# Substitutions in a calmodulin minibinder

The target was calmodulin from leotiomyceta.

Target sequence: MADSLTEEQVSEFKEAFSLFVSPGQITTKELGTVMRSLGQNPSESELQDMINEVDADNNGTIDFPEFLTMMARKMKDTDSEEEIREAFKVFDRDNNGFISAAELRHVMTSIGEKLTDEEVDEMIREADQDGDGRIDYNEFVQLMMQK

Starting binder sequence: SMSKEQRKKVNKYSREFDMWDFFIEEYKELIEDLENKEEMSKKEKKEYKEWKELLKDLKVNRRRARFKLGAALN

The two are predicted to dock like this:
């Protein structure tokens, strides 16, 4: 029960986020809700520090686009090497140190409506920097972390 | 069926994907509205540049969530 998303939990999450996109400022409470939705558990002091870091006007609230920028960059920096290695091993079905375009497509189509065939093709084109039809670990990391 | 650990990962990464995707789509609409204007104010020009850069960062995170979700489902 507690470990799976319900339609109610998804709806509440999206409602909370819709308040942030409109021109407005958010508080530590709203920031905490976003961070916990991402699996983080910041203290009140950490939330205040985050607001202070991006609150250039010192008005006690956040310019939400600036916060999103900061959060996106921090989450990129905090991905563990273990998570990346786990993902690579799943994609490298032959365990030969490379991911073929077919393997990438097979795994990525399992997420259904979140990815179109055209998006998979674009990811493959971007990842295959050598044009050899394979993606090594370093190229996979770049595909996950860079554009 | 999925194990409890697998289900936790799928829920986590699906939620991350949905959040980034939501913000991407919302800021795409805001950017498009500015692009359709005959003339942007000084404030709107600044917002436009900031939102374009933000969109790049959000798209990276959506891609990361996609890969992690794909891995968790397999």
């Amino acid at each position: 029960m507690a470990d799976s998303l319900t339609e109610e939990q998804v709806s509440e999450f999206k409602e909370a986020f819709s308040l942030f996109v409109s021109p407005g400022q958010i508080t530590t409470k709203e920031l905490g809700t976003v961070m916990r939705s991402l699996g983080q558990n910041p203290s009140e002091s950490e939330l205040q520090d985050m607001i202070n870091e991006v609150d250039a006007d010192n008005n006690g609230t956040i310019d939400f686009p600036e916060f999103l920028t900061m959060m996106a960059r921090k989450m990129k920096d905090t991905d563990s090497e273990e998570e990346i290695r786990e993902a690579f091993k799943v994609f490298d079905r032959d365990n030969n140190g490379f991911i073929s375009a077919a393997e990438l497509r097979h795994v990525m189509t399992s997420i259904g409506e979140k990815l179109t065939d055209e998006e998979v093709d674009e990811m493959i084109r971007e990842a295959d920097q050598d044009g050899d039809g394979r993606i090594d670990y370093n190229e996979f990391v770049q595909l996950m972390m860079q554009k | 069926s999925m194990s409890k650990e697998q289900r936790k990962k799928v829920n986590k990464y699906s939620r991350e994907f949905d959040m980034w995707d939501f913000f991407i789509e919302e800021y795409k609409e805001l950017i498009e509205d500015l692009e359709n204007k005959e003339e942007m104010s000084k404030k709107e020009k600044k917002e436009y540049k900031e939102w374009k850069e933000l969109l790049k960062d959000l798209k990276v995170n959506r891609r990361r969530a996609r890969f992690k979700l794909g891995a968790a489902l397999n």

All structures and changes in binding described here were predicted by computation, not observed in experiments.

1. The D18N variant's predicted affinity was lower than that of the template (the best design so far, here the starting sequence). In binder helix 1, D18 had formed a salt bridge with target K114, whereas the neutral asparagine lay against target L5. Binder F17 and R66 also lost contacts with K114, suggesting that the negative charge helped organize this region. D18 was kept.

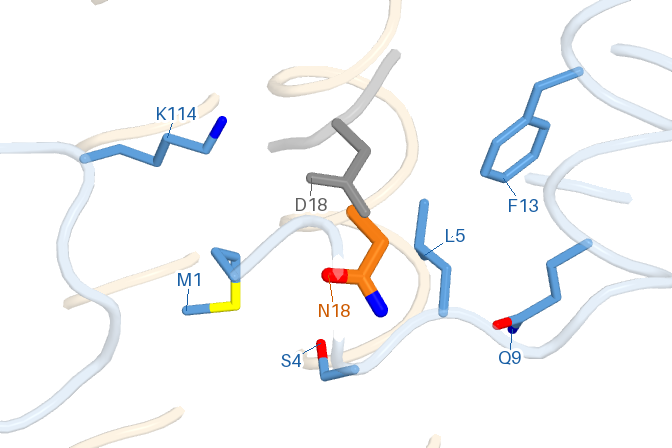
D18N near target L5 and K114, with the old side chain gray, the new one orange and target residues blue. Only one of the repeated predictions is pictured each time, with dashes for its possible hydrogen bonds; the text counts only contacts that most of the models share.

2. With K8R, the binder was expected to bind about equally well. Neither lysine nor arginine at this helix 1 position made a lasting contact with the target, and the charge was conserved. The template stayed unchanged.

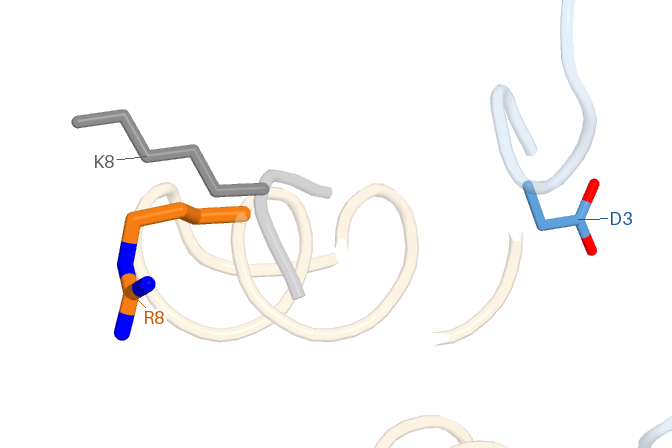
K8R with target D3.

3. The K68L variant underperformed the template in modelled binding. In binder helix 2, K68 had formed a salt bridge with target D79, which leucine could not supply. The variant could not be placed reliably on the target, however, so the cause remained uncertain. It was set aside.

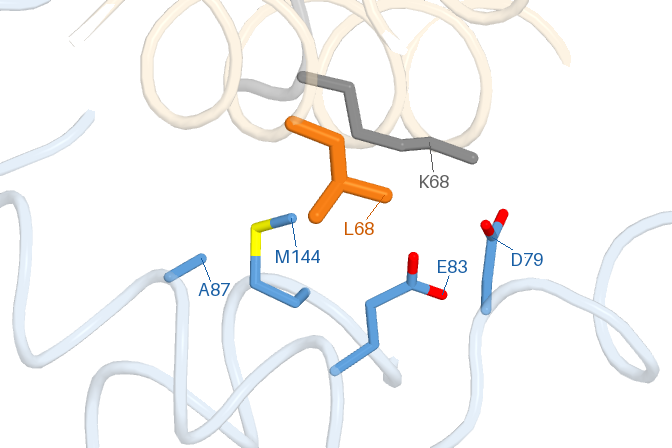
K68L with target D79, E83, A87 and M144.

4. Compared with the template, F23I gave weaker predicted binding. The ring of F23, in binder helix 1, had rested against target F17, F64 and L68. The smaller, branched isoleucine may have covered this hydrophobic patch less well, though no dependable bound structure emerged to show it. F23 was retained.

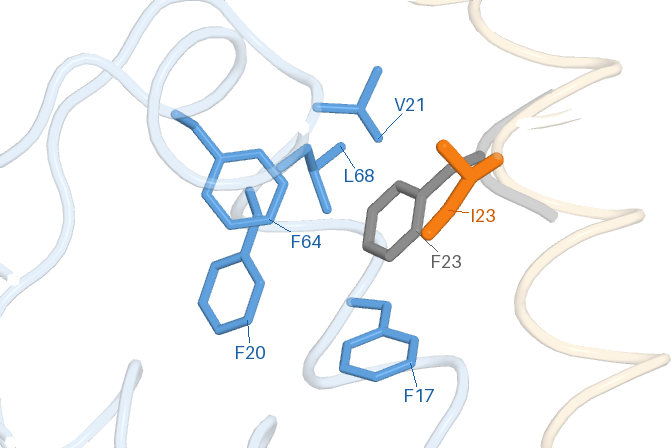
F23I laid onto the earlier design's pose, with target F17, F64 and L68.

5. Variant Y27L behaved as a greatly improved binder in the predictions. The tyrosine in binder helix 1 had contacted target P65; leucine met target L68 instead. Nearby, binder F23 gained a contact with target F67, and binder E26 with target F64. The smaller, nonpolar side chain probably let the helix settle against this hydrophobic surface, outweighing losses in helix 2 that included the salt bridge from binder D57 to target R73. This design became the template.

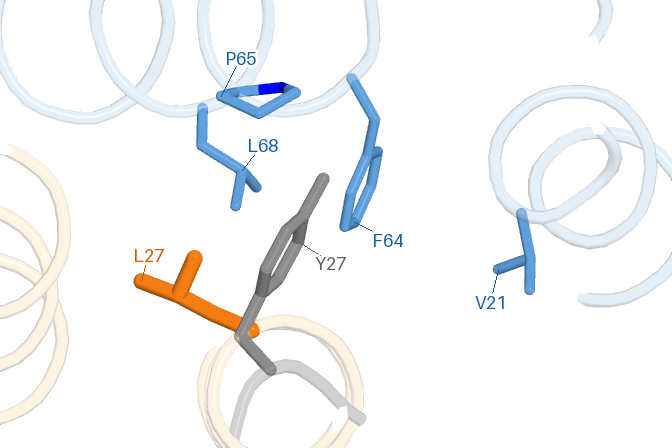
Y27L with target F64, P65 and L68.

6. Substitutions S14D and F17L together tightened the binder's computed hold on the target. Both lay in helix 1. S14 had lacked a steady partner, but aspartate formed a salt bridge with target K114, while leucine preserved the packing of binder F17 against that lysine. A second negative charge beside K114 was a plausible source of the gain, although neither substitution was tested alone. Both entered the template.

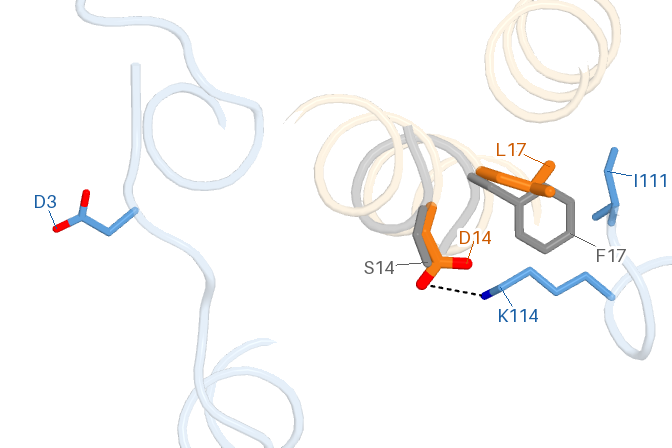
S14D and F17L with target D3, I111 and K114.

7. The N61T variant's predicted affinity was lower than the template's. In binder helix 2, N61 had only grazed target A72, M75 and K76, and threonine grazed just A72 and M75. Such marginal contacts did not explain the decline. N61 stayed.

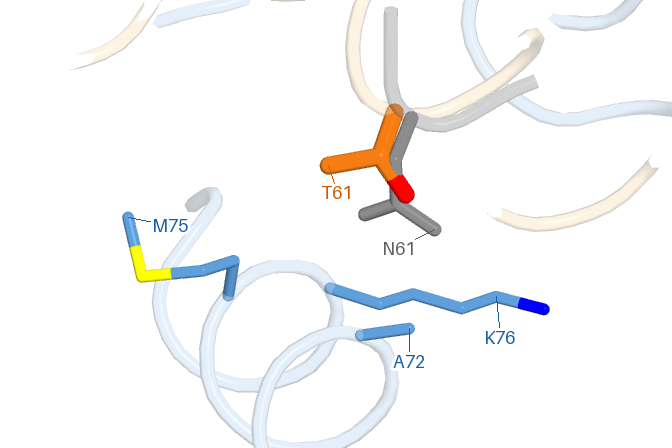
N61T with target A72, M75 and K76.

8. With A71V, the binder was expected to bind worse. Both side chains, near the end of helix 2, touched target A87 and V90. With valine, however, binder F67 lost target M108, and binder N74 lost its packing against target V107 and its hydrogen bond to target S110. The added bulk may have displaced the end of the helix. Alanine was kept.

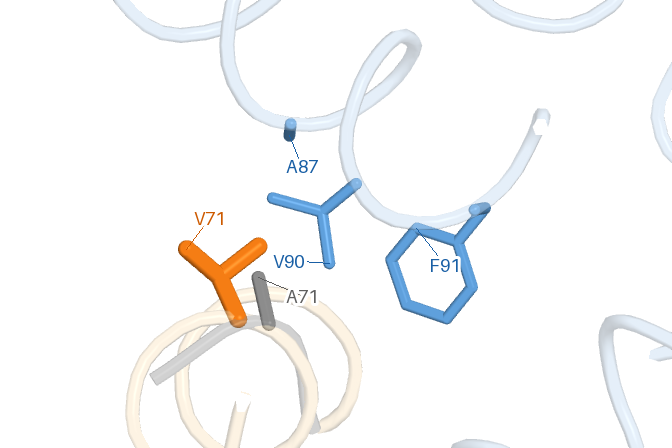
A71V with target A87, V90 and F91.

9. The design combining K8R and F67M roughly paralleled the template in modelled binding. Binder position 8 again had no steady partner. F67, in binder helix 2, had filled a pocket lined by target F91, L104, M108, M123, F140, L143 and M144. Methionine lost F91, L104 and M123 but kept the others, apparently enough to serve. Neither substitution was adopted.

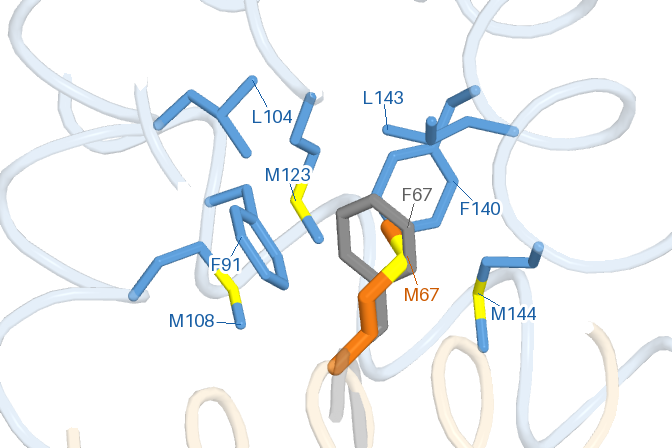
F67M with target F91, L104, M108, M123 and F140.

10. Against the template, F67M alone gave about equivalent predicted binding. This time methionine reached all of the ring's partners except target L104. The pocket thus seemed to accept a flexible hydrophobic chain as readily as an aromatic one. The template kept F67.

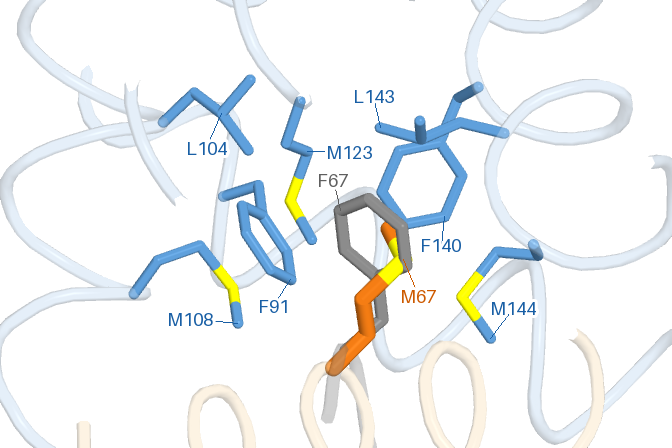
F67M with target F91, L104, L143 and M144.

11. Variant G70A behaved much like the template in the predictions. Glycine in binder helix 2 had only brushed target V107, M108, S110 and I111, whereas alanine packed against V107 and M108. There appeared to be room for a methyl group but no clear benefit, and G70 remained.

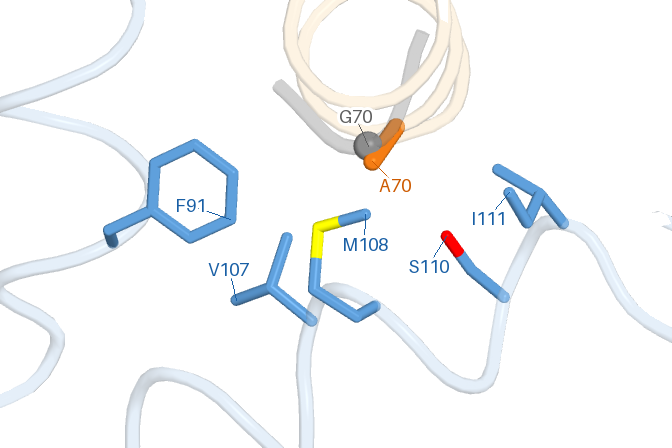
G70A with target V107, M108, S110 and I111.

12. Substitution F22Y left the computed hold neither clearly tighter nor looser. In binder helix 1, phenylalanine had touched target F17 and S18; tyrosine touched only F17. The preserved contact between aromatic rings probably accounted for the tolerance. The template was unchanged.

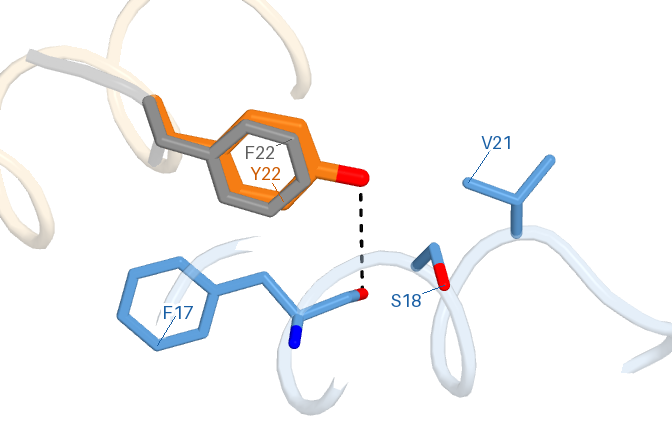
F22Y with target F17, S18 and V21.

13. The predicted affinity of K68L, now made on the template carrying S14D, F17L and Y27L, was about the same as that template's. Leucine exchanged the salt bridge with target D79 for hydrophobic contact with target M144. The contrast with design 3 suggested that the improved helix 1 made the binder less dependent on that bridge. K68 was nevertheless retained.

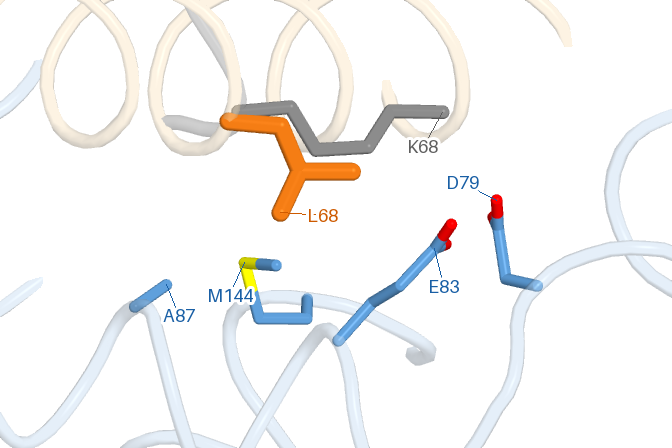
K68L with target D79 and M144.

14. With G70V, the binder was expected to bind worse. Where glycine had made only light contact, valine packed against target F91, V107 and I111. Meanwhile, binder L69 lost target I111, and binder L17 and D18 lost target K114. A space that accommodated alanine was probably too tight for a branched side chain. The substitution was dropped.

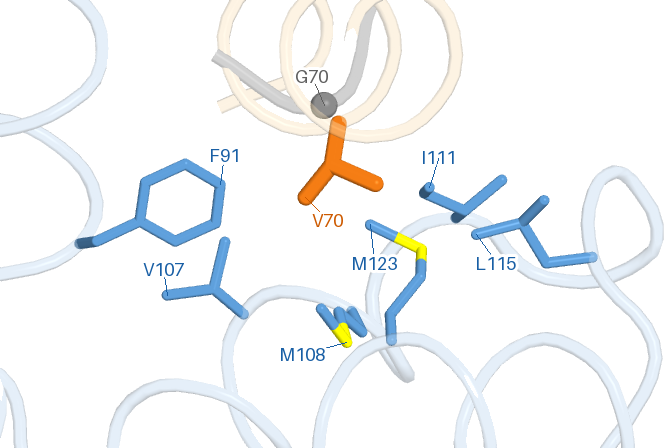
G70V with target F91, V107, M108 and I111.

15. The design carrying R66Q and G70A roughly matched the template in modelled binding. In binder helix 2, R66 had lain against target L115 and M123 and formed a salt bridge with target E119. Glutamine instead touched target I111 and hydrogen-bonded to the backbone of target K114, while alanine again met target V107 and M108. Binder R62 took over the bridge to E119, perhaps compensating. Neither substitution was carried forward.

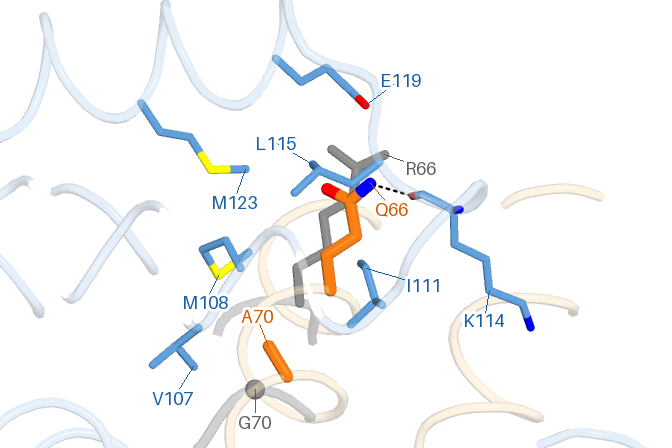
R66Q and G70A with target V107, M108, I111, K114 and E119.

16. Relative to the template, D21S with R66Y gave weaker predicted binding. Binder position 21, in helix 1, had no steady contact before or after. Tyrosine packed against target M108, I111 and L115, but nothing replaced the salt bridge to target E119. Binder R15 also lost its hydrogen bond to the backbone of target S37. Either loss could have mattered, and the two substitutions' effects could not be separated. Both were discarded.

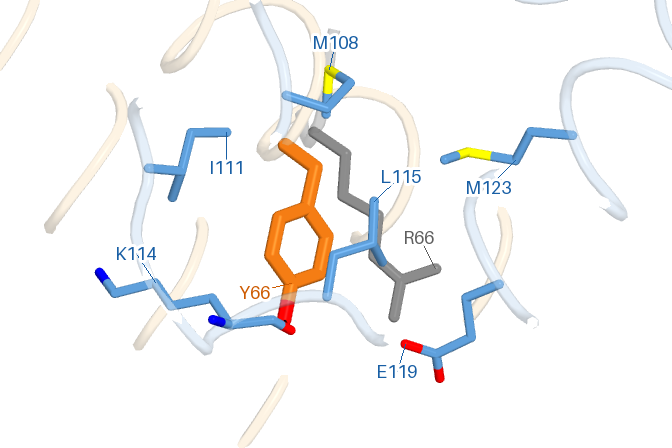
R66Y with target M108, I111, L115 and E119.

17. Variant R66T behaved as a binder about equivalent to the template in the predictions. Threonine touched target I111 and L115, giving up M123 and E119. As in design 15, binder R62 paired with target E119, suggesting that the salt bridge mattered more than which arginine supplied it. R66 was kept.

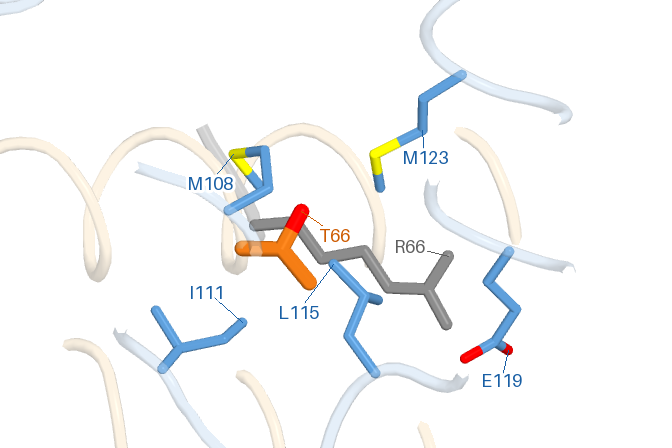
R66T with target I111, L115, E119 and M123.

The best binder overall was design 6, which carried S14D, F17L and Y27L. It was predicted to bind far better than the starting design, with a confidently modelled interface.

Final binder sequence: SMSKEQRKKVNKYDRELDMWDFFIEELKELIEDLENKEEMSKKEKKEYKEWKELLKDLKVNRRRARFKLGAALN

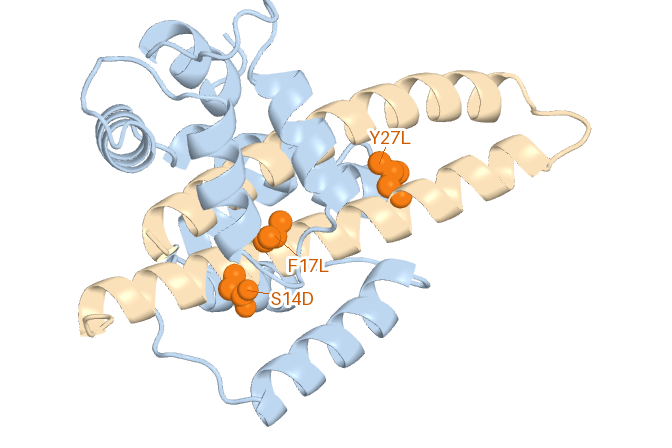
The final complex, with the target pale blue, the binder pale orange and the side chains that differ from the start as orange spheres.

For this target, the predictions favored hydrophobic side chains on both binder helices, bordered by complementary charges. In helix 1, M19, W20, F22 and F23 covered a surface that included target F17, F64, L68 and M71, helped by binder W51, L54 and L58 from helix 2. Phenylalanine was preferred to isoleucine at binder position 23, and leucine strongly preferred to tyrosine at 27, while 22 accepted either aromatic residue tried. Around target K114, the favored arrangement was aspartate at binder positions 14 and 18 with leucine at 17.

In helix 2, the predictions favored phenylalanine or methionine at position 67, glycine or alanine at 70, alanine at 71, and apparently an arginine within reach of target E119. They argued against valine at binder position 70 or 71, threonine at 61 and asparagine at 18. Replacing binder K68 with leucine was tolerated only on the improved template, and brought no predicted gain even there.